# Tuning a minibinder against a Lactiplantibacillus plantarum hemagglutinin

The binder covered a patch of helix, strand and loop on a hemagglutinin from Lactiplantibacillus plantarum, where hydrophobic side chains lay among polar and charged ones. The target sequence may be just one domain of that protein.

Target sequence: MWDDVKPTQPDNPKSKIPKSFELDVNGEKIWVNPNATKHMVEYSRRKVIPEGEITESQKITEQQLLTSLRAAVKEAMSRGYTYEVPIRIDNWELIFSSPRRVGQLPVLIHARYIP

Starting binder, 94 residues: NPNERPVRVRAELFDKNDEVLANLFSGSAPIPKKDLYSAFSSVTVSGDKITAEYAGKEFDFIIDDPEDVKNLASVEAIAIAEKGEKLSKEELKL

Predicted structure:
């Protein structure tokens, strides 16, 4: 899993999930932006008080989220997605947007885990 | 009504370094076909609330993270038709 994640900003506060990263799905890459990663951290820290340090349970959840996200993105790529249109895959709600500039990657602007 | 299409607005929030803070999504509102490519008439921020007026309709957003309210430097509002077509955009610098 971590071999497919290339951080592009430092970690979110009290988390091991980078604020943004490139996600590689079998050579096809997307940029996961800070809005998407914030929602992942909100989920992983849902049982931790705001002042609390990262817990071992949170670390496990974050690894599971990243693994699950990659699988959901792989499926979205397989089905075909439309920019700006929500797609639901398993427990994930995903929204992709076009690259911010020519030559850049498509952006995952929203990634909410809703079990 | 066959003369209207559902439209929603996405607000993208940026800090002073042009880094993304958040993406906020409004509910949908029906917009007459003749008005689909209208310019925004306003985008405003008051405290934790963003209001965008587009094609005679008001779209509201709540910034749910206090750090985003503190760090907010600009908002880009983007009007989007139901099937993902971008109709219009407007930037507010604070």
């Amino acid at each position: 899993m971590w071999d497919d994640v290339k951080p592009t900003q430092p970690d979110n506060p009290k988390s091991k999930i980078p604020k943004s990263f490139e996600l590689d799905v079998n050579g096809e890459k997307i940029w996961v932006n800070p809005n998407a990663t914030k929602h992942m951290v909100e989920y992983s820290r849902r049982k931790v008080i705001p002042e609390g340090e990262i817990t071992e349970s949170q670390k496990i959840t974050e690894q599971q989220l990243l693994t699950s996200l990659r699988a959901a993105v792989k499926e979205a790529m397989s089905r075909g997605y439309t920019y700006e249109v929500p797609i639901r895959i398993d427990n994930w709600e995903l929204i992709f947007s076009s690259p911010r500039r020519v030559g850049q990657l498509p952006v995952l602007i929203h990634a909410r885990y809703i079990p | 009504n066959p003369n209207e299409r559902p439209v929603r607005v996405r607000a993208e929030l940026f800090d002073k370094n042009d880094e993304v803070l958040a993406n906020l999504f409004s509910g949908s509102a029906p917009i007459p076909k003749k008005d689909l490519y209208s310019a925004f008439s306003s985008v405003t921020v008051s405290g934790d609330k963003i209001t965008a007026e587009y094609a005679g309709k008001e779209f509201d957003f709540i910034i749910d993270d206090p750090e985003d309210v503190k760090n907010l430097a600009s908002v880009e509002a983007i009007a989007i038709a139901e099937k993902g077509e971008k109709l219009s955009k407007e930037e507010l610098k604070l």

All structures and outcomes here are unverified predictions from a structural model, not measurements. Each mutant was compared with the parent sequence, the best design up to that point. Residues belong to the binder unless assigned to the target.

## The first strand and flanking loops

The sequence containing R10P and I80H was predicted to bind far more loosely. In the parent sequence, R10 on the first strand formed a salt bridge with target E84 and lay against target I109, while I80 on the seventh strand rested on target E84. The mutant could not be placed reliably. Proline removes the charge and disrupts strands, but either change could have been responsible.

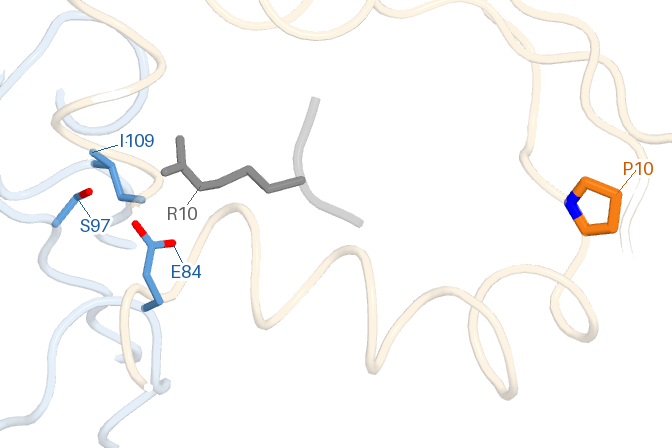
R10P overlaid on the parent's pose near target E84, S97 and I109, with the old side chain gray, the new one orange and target residues blue. These views use one predicted model apiece and draw its polar contacts as dashes; the discussion ignores those that don't recur across predictions.

The E19S and E82F mutant's predicted affinity fell sharply. These loop glutamates had only grazed target Q9 and V85, respectively, and no dependable complex emerged without them. Such light contacts did not explain the loss.

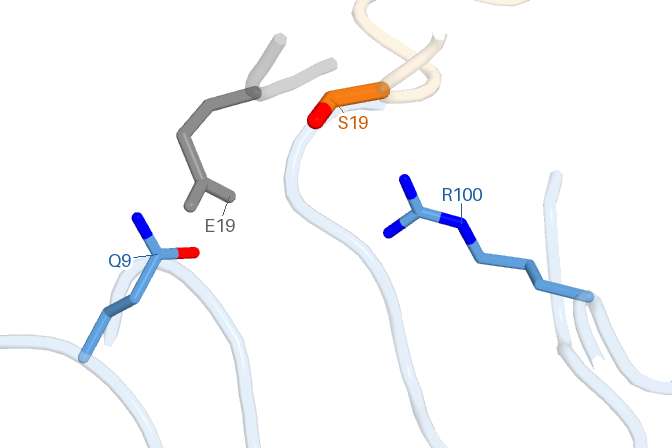
E19S overlaid on the parent's pose near target Q9 and R100.

## The second strand and the target's helical face

With N23D and K70E, the binder was predicted to outperform the parent sequence. N23, on the second strand, had packed against target N35 and made a backbone hydrogen bond to it. Aspartate kept both, added a hydrogen bond to target N33 and reached target I109. Position 70, in the first helix, made no lasting contact with either side chain. This mutant alone could not apportion the credit, and both changes were carried forward.

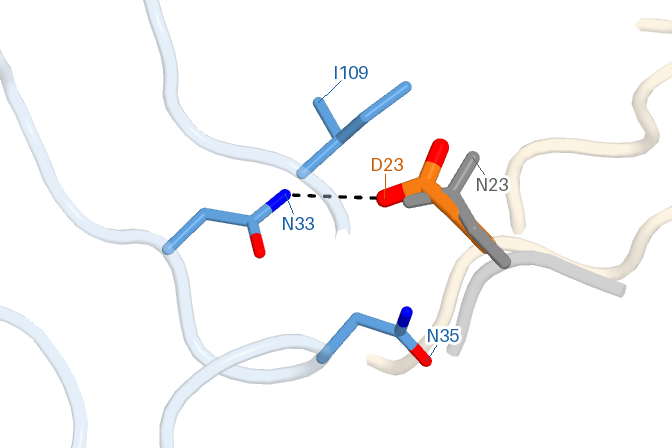
N23D with target N33, N35 and I109.

The L21R sequence was expected to bind much more loosely. L21, on the second strand, had only brushed target P34 and K38, and with arginine there the model found no convincing arrangement. A long positive side chain may have been unwelcome near target K38.

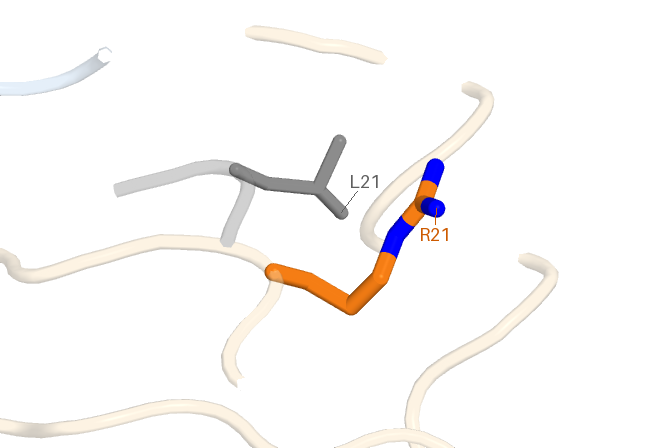
L21R, with no target residue close enough to be drawn.

The D23N mutant's computed affinity increased. The restored asparagine kept the backbone hydrogen bond and packing at target N35 but gave up target N33 and I109, so the contacts did not explain the gain. This became the parent sequence. It differed from the start only by K70E, suggesting that this change had helped without touching the target.

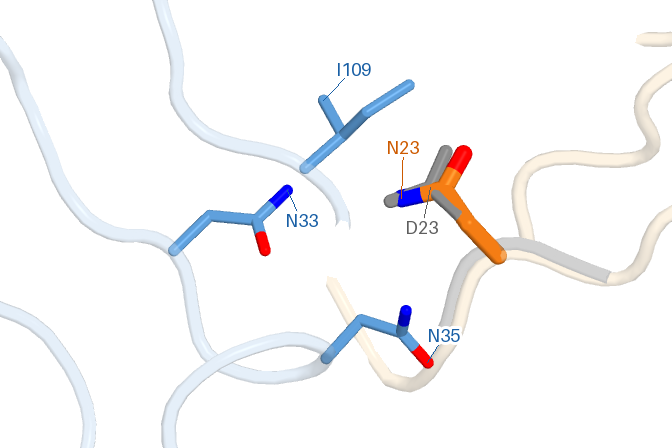
D23N with target N33, N35 and I109.

Given D65Y, the binder was predicted to fall far short of the parent sequence. D65, in a loop, had formed a salt bridge with target K38, and the mutant had no trustworthy placement. Tyrosine is bulky and neutral, so the lost charge pairing was a likely cause.

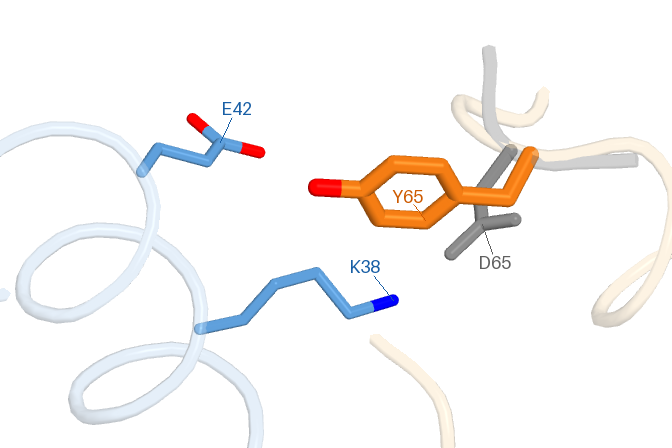
D65Y overlaid on the parent's pose near target K38 and E42.

The sequence containing L21V and A22D bound far more loosely in the model. L21 had skimmed target K38, whereas valine skimmed target P34. A22, its neighbor on the strand, had lightly met target N35, whereas aspartate formed a salt bridge with target K38, as did D64. However, D65 and D68 lost their bridges to that lysine, and N23 lost its backbone hydrogen bond to target N35. The new pairings apparently displaced a better arrangement.

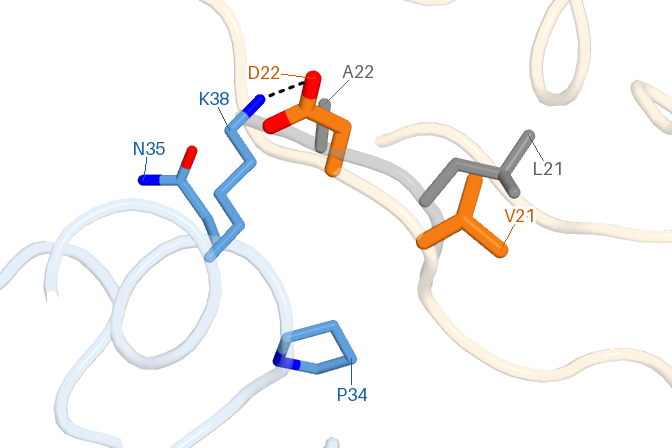
A22D and L21V with target P34, N35 and K38.

Predicted affinity dropped steeply for the A22P and I80Q mutant. A22 had sat lightly against target N35 and I80 against target E84, but the new complex could not be resolved with confidence. Proline lacks the backbone NH used in strand pairing, and glutamine makes a hydrophobic position polar. Either could have done the damage.

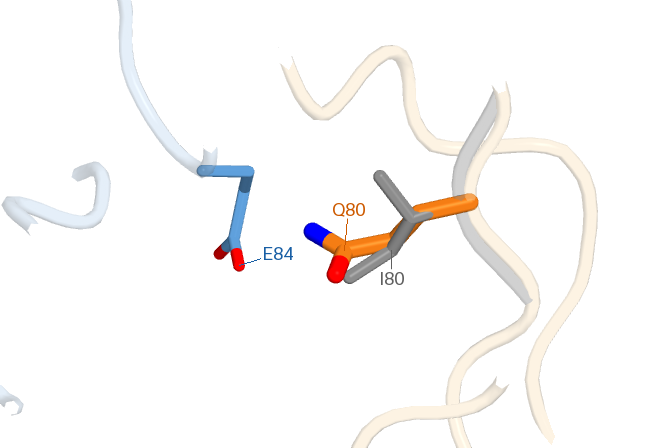
I80Q overlaid on the parent's pose near target E84.

Carrying N23D and E90K, the binder was predicted to surpass the parent sequence. Aspartate again added a hydrogen bond to target N33 and packing against target I109, while keeping the contacts with target N35. Position 90, on the eighth strand, had no persistent target contact before or after. Since asparagine had just beaten aspartate, E90K may have supplied the gain, though contacts could not show how. Both changes joined K70E in the parent sequence.

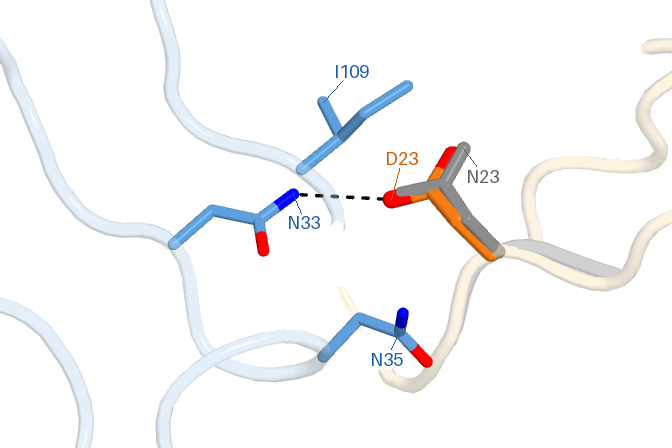
N23D beside target N33, N35 and I109.

## The hydrophobic patch

The F25L sequence was predicted to bind far less tightly. F25, on the second strand, had lain against target I95, I109 and H110, and with leucine the binder found no reliable position. Hydrophobicity alone seemed insufficient, perhaps because this patch needed a broad, flat ring.

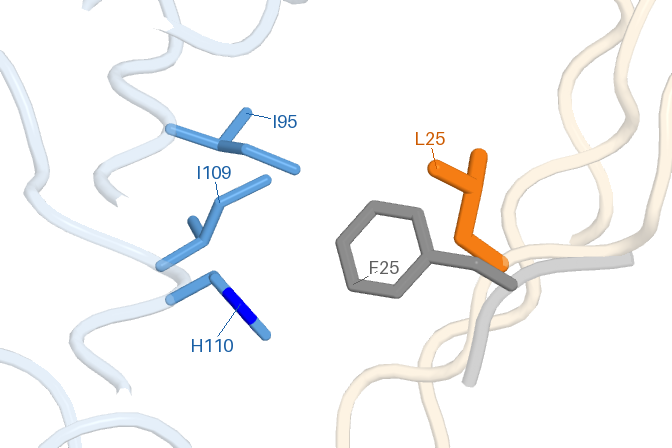
F25L overlaid on the parent's pose near target I95, I109 and H110.

The E12A and F25Y mutant's modelled affinity decreased greatly. Alanine lost the faint contact between E12, on the first strand, and target N33. Tyrosine still packed against target I95 and I109 and gained a hydrogen bond to target E84, but no longer packed against target H110. Its hydroxyl may have shifted the ring unfavorably, although E12A could also have contributed.

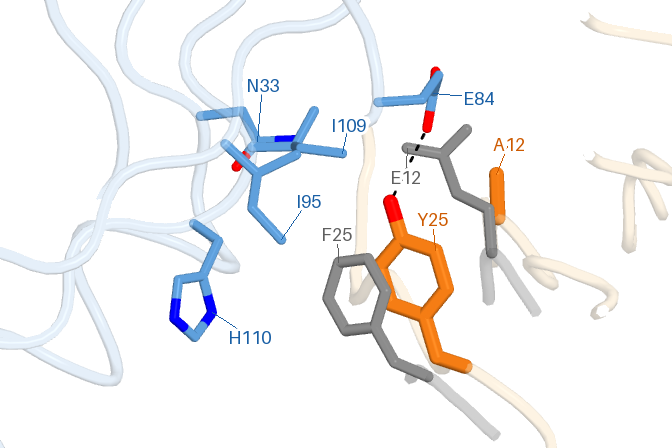
F25Y and E12A with target N33, E84, I95, I109 and H110.

## The loops around the rim

With K83R and G84A, the binder was expected to perform far below the parent sequence. In this loop, K83 had grazed target T82 and V85, and G84 had grazed target Y83, E84 and V85. The mutant's placement was uncertain. Glycine permits turns that strain alanine, a possible cause that was not separated from K83R.

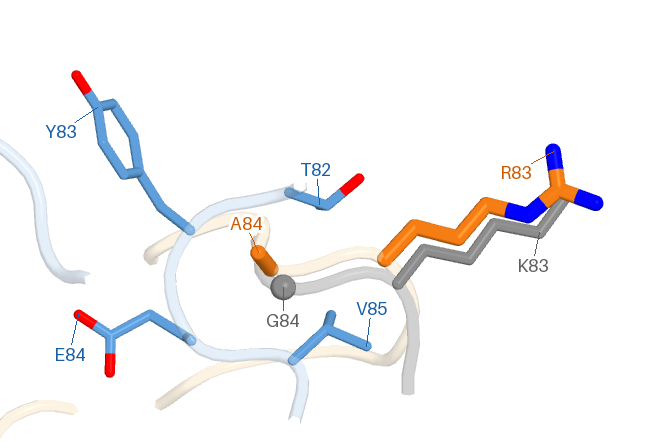
G84A and K83R with target T82, Y83, E84 and V85.

The sequence containing A22K and D65Y was computed to bind much more loosely. It replaced the small residue beside target N35 and removed the salt bridge from D65 to target K38, leaving no credible complex. D65Y alone had already been very damaging, so little could be learned about the lysine.

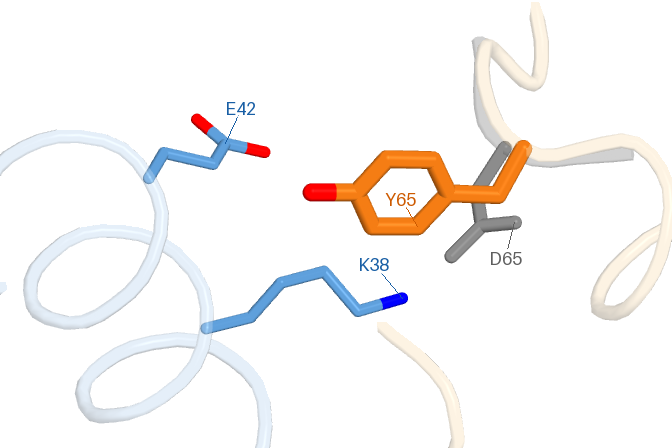
D65Y laid onto the parent's pose beside target K38 and E42.

The V20K and K83A mutant's predicted affinity declined heavily. V20, in a loop, had packed against target P34, whereas lysine only brushed target N33 and P34. Alanine at 83 kept the light contacts with target T82 and V85. Elsewhere, F14 gained packing and D18 a backbone hydrogen bond, both with target R100. These did not compensate, perhaps because valine's hydrophobic fit mattered more, though V20K was not tried alone.

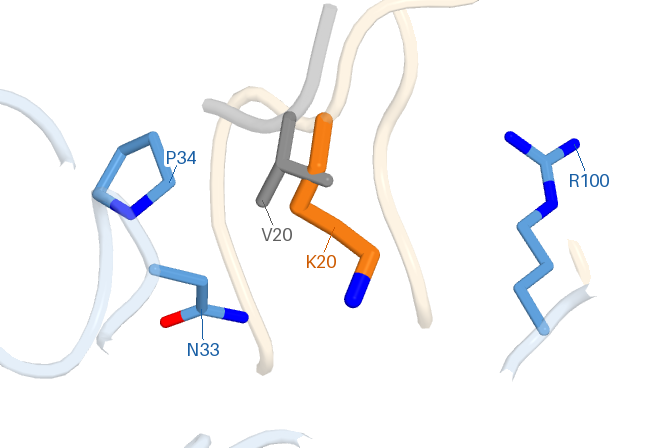
V20K with target N33, P34 and R100.

Bearing E19K and D23N, the binder was predicted to underperform the parent sequence. Position 19 lost its slight contact with target Q9, and position 23 again gave up target N33 and I109. D18 also lost a salt bridge with target R101, possibly disturbed by the neighboring positive charge. As D23N had helped earlier, E19K was the likelier cause, without being isolated.

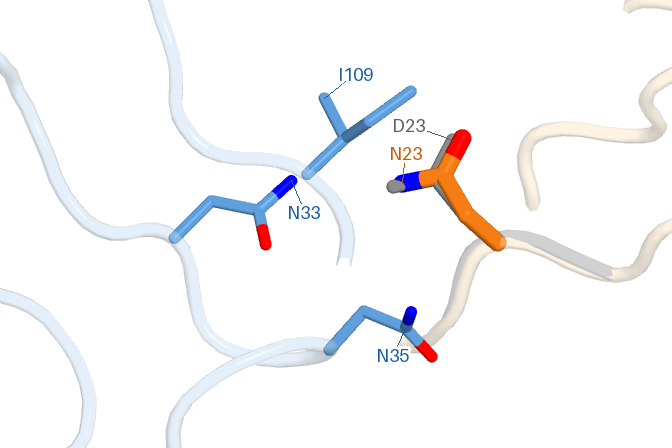
D23N beside target N33, N35 and I109.

## The first and second strands

The sequence containing R10P alone was predicted to bind far more loosely. In this parent, R10 formed a salt bridge with target E84, hydrogen-bonded to target S97 and lay against target I109. Proline gave no dependable complex and was enough by itself for a large loss, probably through the missing side chain, a distorted strand or both.

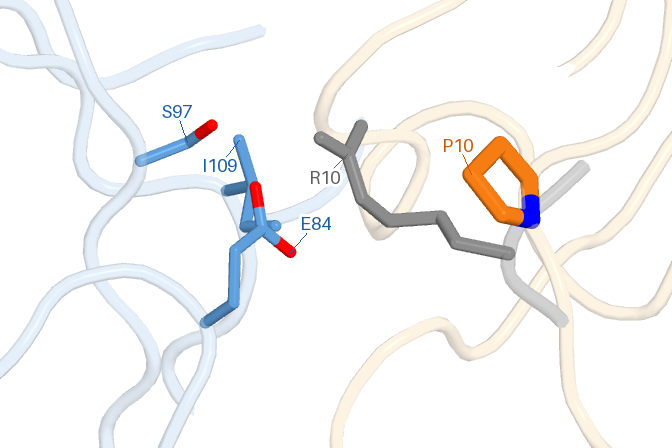
R10P overlaid on the parent's pose near target E84, S97 and I109.

The D23R and E82K mutant's expected affinity plunged. D23 had fitted against target N33, N35 and I109, while E82 had only skimmed target V85. With both charges reversed, the binder could not be positioned reliably. Arginine may have been too long for a site suited to aspartate and asparagine, but E82K could share the blame.

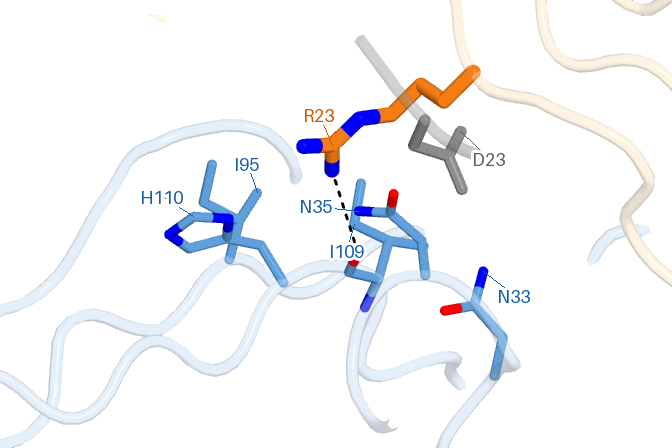
D23R with target N33, N35, I95, I109 and H110.

With A22H, the binder was predicted to trail the parent sequence by a wide margin. Where alanine had made only glancing contact, histidine packed against target N35 and hydrogen-bonded to it, and V20 gained packing against target W31 and R100. Yet D23 lost its backbone hydrogen bond to target N35. The larger side chain may have pushed the strand out of place, a cost the added contacts did not repay.

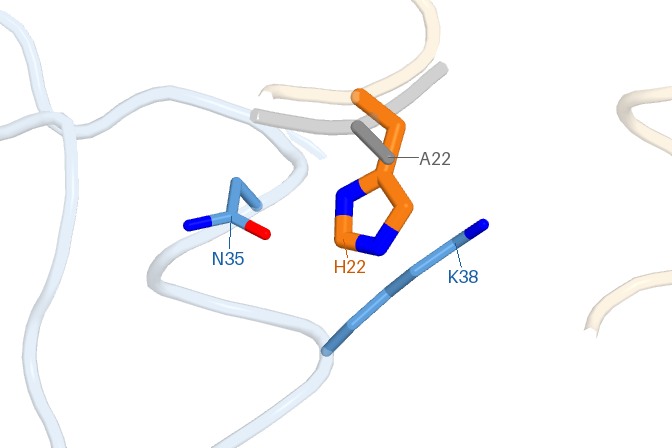
A22H with target N35 and K38.

## The whole interface

The best design carried N23D, K70E and E90K. It was predicted to bind far better than the start, with a confidently modelled interface.

Final sequence: NPNERPVRVRAELFDKNDEVLADLFSGSAPIPKKDLYSAFSSVTVSGDKITAEYAGKEFDFIIDDPEDVENLASVEAIAIAEKGEKLSKKELKL

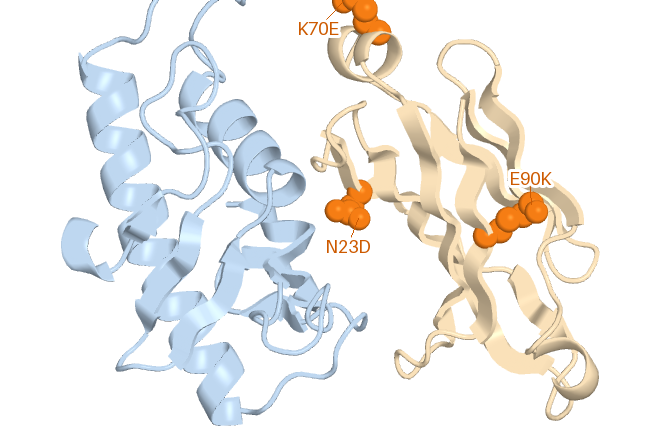
The final complex, with the target pale blue, the binder pale orange and the side chains that differ from the start as orange spheres.

The predictions favored phenylalanine at 25 against target I95, I109 and H110, arginine at 10 reaching target E84 and S97, and an acid at 65 sharing target K38 with D68. They favored alanine at 22 and a short polar residue at 23, either aspartate or asparagine, with its backbone hydrogen bond to target N35 intact. Away from the contacts, they favored glutamate at 70 and lysine at 90, for reasons that remained unclear.

Supporting contacts, not tested individually, placed I80 and K86 at target E84, D18 at target R101, V20 at target P34 and R8 at target P86. The predictions argued against proline in the contacting strands, arginine at 21, larger side chains at 22, and new interactions gained at the expense of the established bonds to target N35 and K38.